Mutation review of an antibody Fv against a Carnobacterium helix-turn-helix transcriptional regulator

Target sequence: MIESFAEKVERRLSDKGMTNYFLAKKLGISPSYLSEILNGKKLAIEQRVKIAEYLEFKLEIADVRKPLNVKGKEVAR

Starting VH and VL, each numbered sequentially from its first residue: VH: EVQLVESGGGLVQPGGSLRLSCVASGFTFSDYGMNWVRQAPGKGLEWLSYISDDGSSIYYADSVKGRFTISRDNAKNSMYLQMNSLRAEDTAVYYCVRALGGFGSSYIYPFLKSWGQGTLVTVSS VL: DIVMTQSPLSLPVTPGEPASISCRSSQSLLELFFNLLDWYLQKPGQSPQLLIYLASIRASGVPDRFSGSGSGTDFTLKISRVEAEDVGVYYCMQGKLPRTFGQGTRLEIK

The two are predicted to dock like this:
Amino acid sequence: MIESFAEKVERRLSDKGMTNYFLAKKLGISPSYLSEILNGKKLAIEQRVKIAEYLEFKLEIADVRKPLNVKGKEVAR
Amino acid sequence: EVQLVESGGGLVQPGGSLRLSCVASGFTFSDYGMNWVRQAPGKGLEWLSYISDDGSSIYYADSVKGRFTISRDNAKNSMYLQMNSLRAEDTAVYYCVRALGGFGSSYIYPFLKSWGQGTLVTVSS
Amino acid sequence: DIVMTQSPLSLPVTPGEPASISCRSSQSLLELFFNLLDWYLQKPGQSPQLLIYLASIRASGVPDRFSGSGSGTDFTLKISRVEAEDVGVYYCMQGKLPRTFGQGTRLEIK
Repeated sequence: MIESFAEKVERRLSDKGMTNYFLAKKLGISPSYLSEILNGKKLAIEQRVKIAEYLEFKLEIADVRKPLNVKGKEVAR
Repeated sequence: EVQLVESGGGLVQPGGSLRLSCVASGFTFSDYGMNWVRQAPGKGLEWLSYISDDGSSIYYADSVKGRFTISRDNAKNSMYLQMNSLRAEDTAVYYCVRALGGFGSSYIYPFLKSWGQGTLVTVSS
Repeated sequence: DIVMTQSPLSLPVTPGEPASISCRSSQSLLELFFNLLDWYLQKPGQSPQLLIYLASIRASGVPDRFSGSGSGTDFTLKISRVEAEDVGVYYCMQGKLPRTFGQGTRLEIK
């Protein structure tokens, strides 16, 4: 099973004893904006890079790339 | 929390061999790519080698290719640098450096975040 | 290999004043969405530490008086107000393989 960006973040926050709210404060962004990043409403590539650097986890290309949206066939699934 | 401790440096004659070790703690070692970087006395930094998290991708600077071998043992949280055919110009402090992520997996660039204290290698007759 | 050229190589600065360090690469460092250019500081007697990655992103814990800019082949590190703790040698590094560092810029208080 491939761990999503959000799942990596949630796992690392749990390991470090931090909340989403605390992470948002450390990044200098609102908690609602962080929520949009984590649920996929915002790609926010630079923020994802900062999150991975702060939480010290492996950032993969899939974590910062939109799914392929070519006719909805290879990505929508 | 993150700690990288290099060892194995010392005095060696030209043409000799030496093996450096780096022991990691405070993170899941097997999730991260690792690098060796050196600095000759009074000189700048020189990147030497990279090994991916699972060891499947390995890369060397031209200055050490064929003479140095990077390896890792994830069960021991350790990385190694085998240095053969040593030359006077290999005299340097050698740093173990953790990168976030690894090469060979189409990664976002793994920058060099955590550095050890360094171990000195002196190549002199 | 990609050659990284820093200027100046020596930078005496009066405390409280700005400083600027240039880094040029022999090839474009743009890969996908990112300029693969980092800045490191080595303070006297210490191991290097990451300051800026991907040309413009401050590493966690780095004061906001440090900023990075540039794209392609030309990059700049700026310190808005130099403090005594900023003394050391600054290196740019390009992140393509094989990785290469600039020669370093020694920042000193005058």

All structures were computed, and all binding effects were judged from those models rather than measured.

1. VL A59K likely made the Fv a tighter binder than the starting design. This CDR-L2 position only grazed target E53, both as alanine and as lysine. A positive charge may have suited the acidic neighborhood, but no salt bridge appeared and the contacts did not explain the gain. The variant became the current lead.

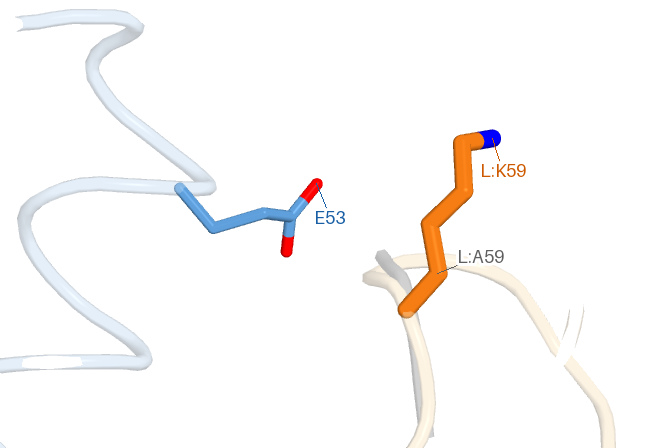
VL A59K beside target E53, with the old side chain gray, the new one orange and target residues blue. Throughout, dashed lines are the polar contacts of just the one model drawn; the discussion ignores those that don't recur across predictions.

2. The VL Y53S variant was predicted to bind far less tightly than the current lead. The framework tyrosine had rested against target V49 and E53, both in a helix, and with serine no reliable pose emerged. Serine kept a hydroxyl but lacked the ring, which suggested that the broad aromatic surface mattered. Y53 stayed.

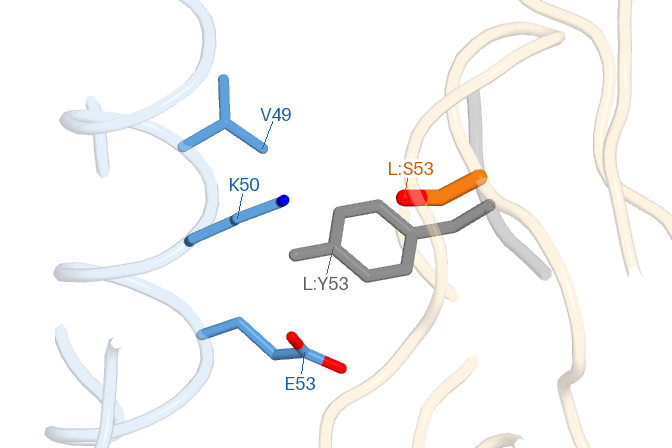
VL Y53S with target V49, K50 and E53.

3. VL Y53R greatly weakened modelled binding. Arginine could in principle have paired with target E53, yet the complex again could not be modelled with confidence. Since neither a small polar residue nor a long charged one stood in for tyrosine, the position probably needed a ring able to cover the hydrophobic target V49 as well. The mutation was dropped.

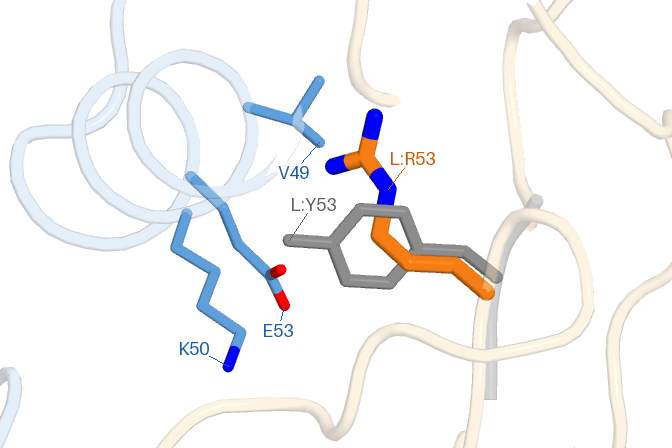
VL Y53R with target V49, K50 and E53.

4. VH S106R likely made the Fv a tighter binder than the current lead. The CDR-H3 serine had only skimmed target E60 and I61. Arginine lay along E60, formed a salt bridge with it and made a backbone-to-backbone hydrogen bond with I61, while VH K113 picked up packing against target E56. A long, positive side chain appeared well matched to the loop glutamate and may have helped align the backbones. The mutation was carried forward.

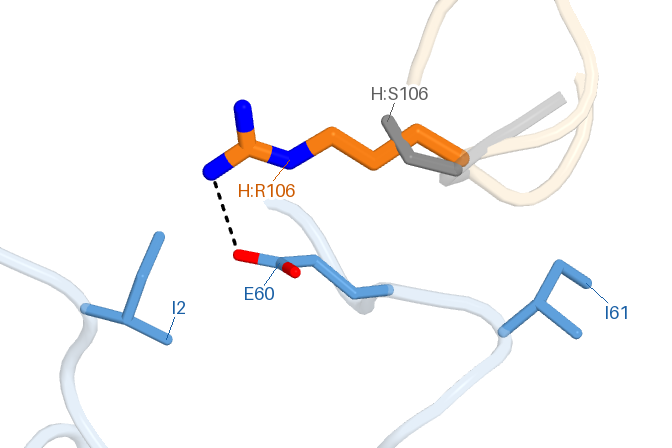
VH S106R with target I2, E60 and I61.

5. The VH I108V variant was expected to bind more tightly than the current lead. In CDR-H3, isoleucine had packed against target L59 and I61 and shared a backbone hydrogen bond with L59. Valine kept the bond and the L59 packing but gave up I61. The contacts alone did not account for the improvement, though a shorter side chain, still branched and hydrophobic, may have fitted more comfortably. V108 joined the current lead.

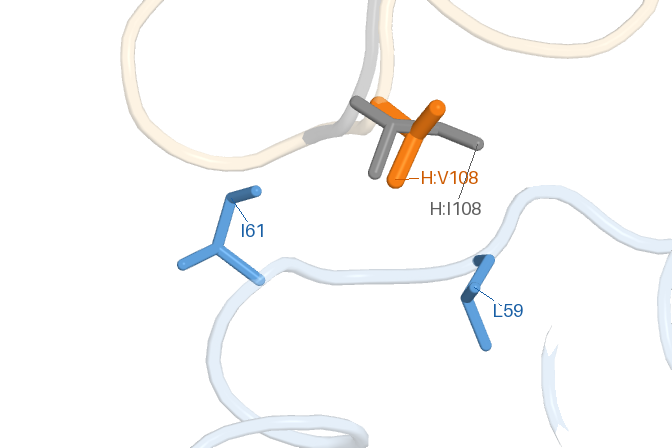
VH I108V with target L59 and I61.

6. VH K113Y weakened predicted binding. The CDR-H3 lysine had formed salt bridges with target E53 and E56, packed against them and hydrogen-bonded to the E53 backbone. Tyrosine retained the packing and made a hydrogen bond to E53, but the salt bridges were gone. Elsewhere, VL Y53 gained a hydrogen bond to target E53 and VL L54 lost its contact with target V49. Neutral hydrogen bonds seemed a poor exchange for a positive charge between these glutamates, and K113 was retained.

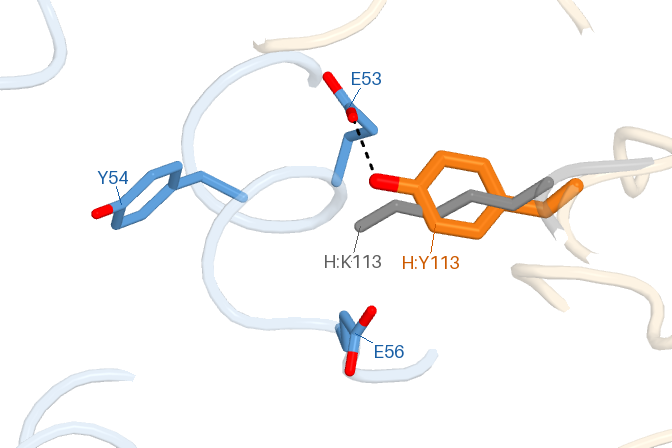
VH K113Y with target E53, Y54 and E56.

7. VH F111Y likely made the Fv a looser binder than the current lead. Both rings sat against target E53 from this CDR-H3 position, but in the variant VH K113 no longer packed against target E56. The added hydroxyl made no new bond to the target and may have disturbed the surrounding side chains. The mutation was not kept.

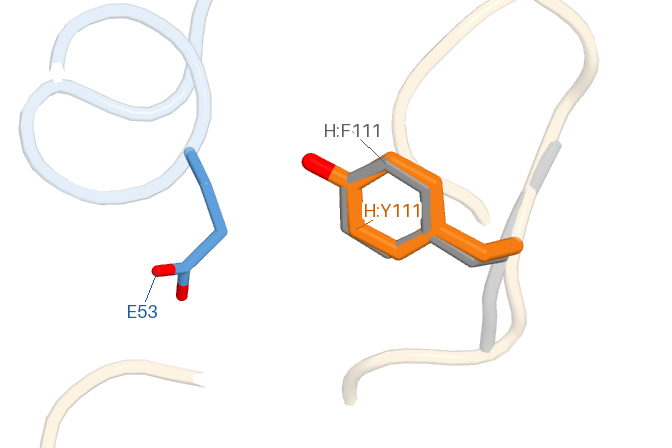
VH F111Y with target E53.

8. The VH F111T variant was computed to bind much less tightly than the current lead. Threonine lost the ring's contact with target E53 and found no lasting replacement. VH L100 also came away from target E56, and VH R106 lost its packing on target E60 and its backbone bond to target I61. New packing of VH F103 against target L59 did not compensate. Taken with the tyrosine result, this suggested that a large, wholly nonpolar ring helped hold CDR-H3 in shape. F111 stayed.

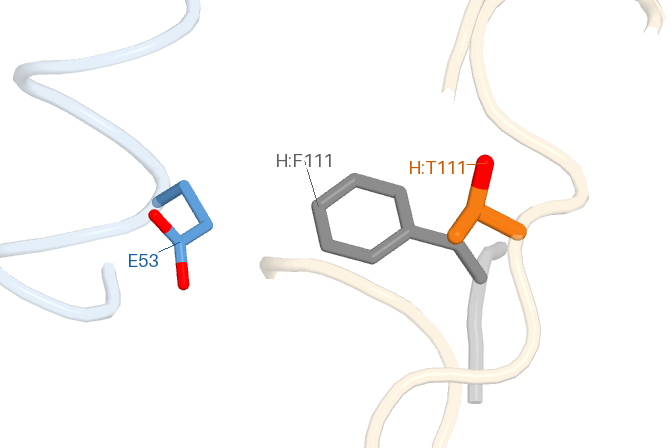
VH F111T with target E53.

9. VL F34P sharply weakened modelled binding. The CDR-L1 phenylalanine had covered a hydrophobic patch of target I45, V49, I61 and V64, whereas the proline variant gave no dependable pose. Proline had little of the ring's reach and may also have bent the loop, so the two effects could not be separated. The current lead was unchanged.

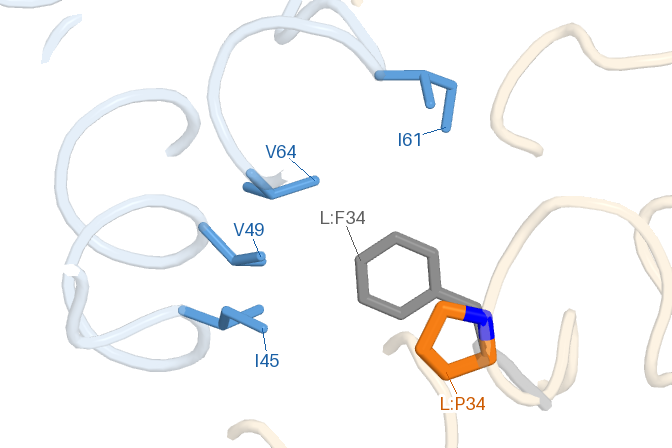
VL F34P laid onto the earlier design's pose, with target I45, V49, I61 and V64.

10. VH S105I likely made the Fv a looser binder than the current lead. Serine and isoleucine alike made only glancing contact with target I61, so the contacts left the decline unexplained. The larger hydrophobic side chain gained no packing and may simply have suited this part of CDR-H3 less well. Serine was retained.

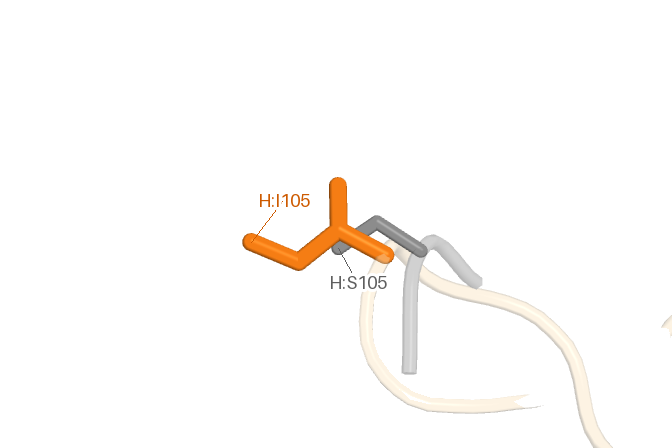
VH S105I, with no target residue close enough to be drawn.

11. The VL F33L variant was predicted to bind about as tightly as the current lead. The CDR-L1 phenylalanine had packed against target I45 and V64, while leucine just brushed V64. These contacts apparently contributed little, perhaps because VL F34 next door covered the same residues. With no gain, the current lead kept F33.

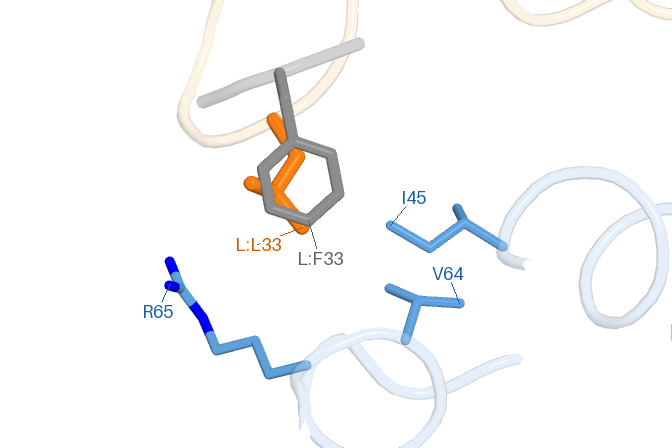
VL F33L with target I45, V64 and R65.

12. VL F34M greatly weakened computed binding. Methionine held no consistent contact with the target, where phenylalanine had spanned I45, V49, I61 and V64. It was hydrophobic and free of proline's backbone restriction, yet it fared badly too. The patch therefore seemed to call for the breadth and rigidity of an aromatic ring, and F34 stayed.

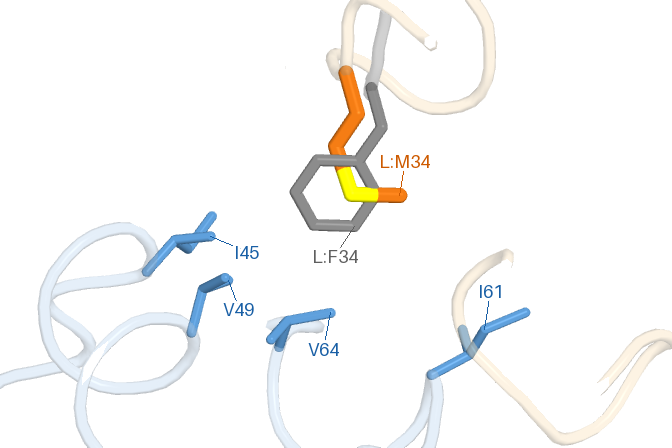
VL F34M with target I45, V49, I61 and V64.

13. VH L100K likely made the Fv a far looser binder than the current lead. The CDR-H3 leucine had lain against target E53 and E56, and the lysine variant could not be placed on the target with confidence. Although the glutamates made a positive charge look attractive, VH R98 and K113 already supplied their salt bridges. Leucine probably provided a snug nonpolar fit that lysine could not match. The mutation was discarded.

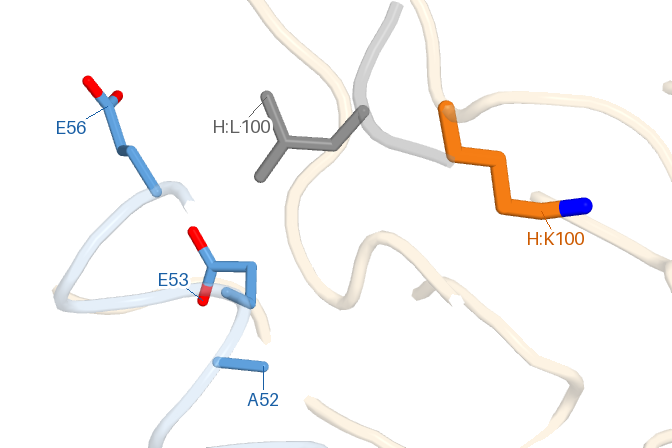
VH L100K laid onto the earlier design's pose, with target A52, E53 and E56.

14. The VH L100G variant was expected to bind far less tightly than the current lead. Without a side chain, the position lost its hold on target E53 and E56, and the pose shifted. VH R106 lost its salt bridge and packing with target E60, along with its backbone bond to target I61. Together with the lysine result, this suggested that leucine's hydrophobic bulk helped seat the whole loop. L100 was retained.

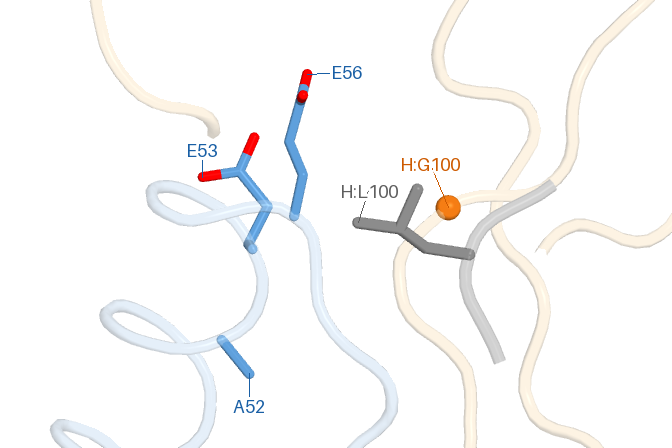
VH L100G with target A52, E53 and E56.

15. VH G101S weakened predicted binding by a wide margin. The CDR-H3 glycine had made only light contact with target K58, and serine kept no stable contact at all. So small a loss did not explain so large an effect. The loop may have needed a backbone shape available mainly to glycine, or had no room for a side chain. G101 stayed.

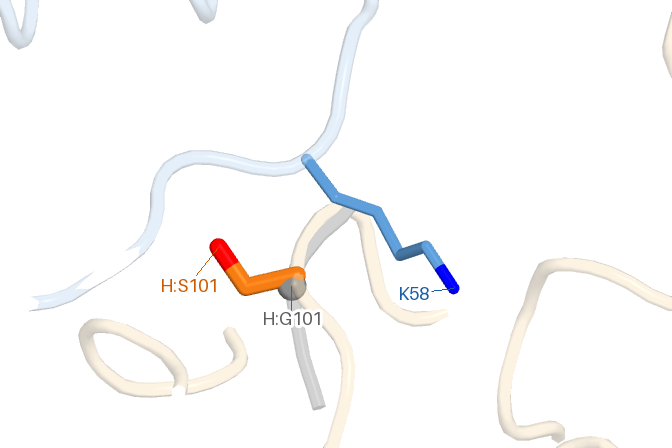
VH G101S with target K58.

16. VL S60Y likely made the Fv a tighter binder than the current lead. The CDR-L2 serine had hydrogen-bonded to target E53 through both its backbone and its side chain. Tyrosine kept the backbone bond, gave up the other and packed against target K26 and Y54. Covering the lysine's aliphatic stem and the target's aromatic ring probably outweighed the lost bond. The mutation was carried forward.

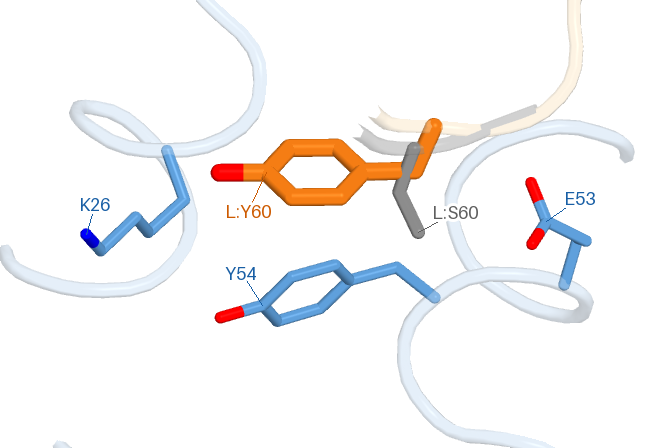
VL S60Y with target K26, E53 and Y54.

The best design overall combined VH S106R+I108V with VL A59K+S60Y. It was predicted to bind far more tightly than the starting design, and its interface was modelled with confidence.

Final VH and VL: VH: EVQLVESGGGLVQPGGSLRLSCVASGFTFSDYGMNWVRQAPGKGLEWLSYISDDGSSIYYADSVKGRFTISRDNAKNSMYLQMNSLRAEDTAVYYCVRALGGFGSRYVYPFLKSWGQGTLVTVSS VL: DIVMTQSPLSLPVTPGEPASISCRSSQSLLELFFNLLDWYLQKPGQSPQLLIYLASIRKYGVPDRFSGSGSGTDFTLKISRVEAEDVGVYYCMQGKLPRTFGQGTRLEIK

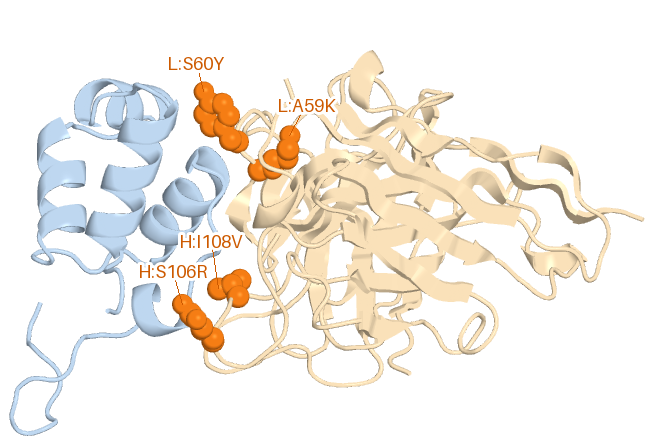
The final complex, with the target pale blue, the Fv pale orange and the side chains that differ from the start shown as orange spheres.

Against this target, the predictions favored positive charges facing the glutamates: VH K113 at target E53 and E56, and VH R106 at target E60. Salt bridges from VH R98 to target E56 and from VH D53 to target K58 were present in the starting and final designs, though never tested by mutation. Backbone hydrogen bonds from VH R106 and V108 held target I61 and L59, with valine preferred to isoleucine at VH 108. Lysine was also favored at VL 59, for no clear structural reason.

The models also favored aromatic rings over the target's helices: VL F34 on I45, V49, I61 and V64, VL Y53 on V49 and E53, and VL Y60 on K26 and Y54. Target E53 was best served by nonpolar packing as well as charge, with leucine at VH 100 and phenylalanine at VH 111. VL F33 was more forgiving and tolerated leucine.

The predictions argued against giving up the rings at VL 34, VL 53 and VH 111, adding a hydroxyl to VH F111, shrinking VH L100, removing the charge at VH 113, or enlarging VH G101 or S105. A nearby glutamate was not reason enough to add a positive charge: it helped at VH 106, where the old residue had little contact, but was strongly disfavored at VH 100 and VL 53, where it replaced established packing.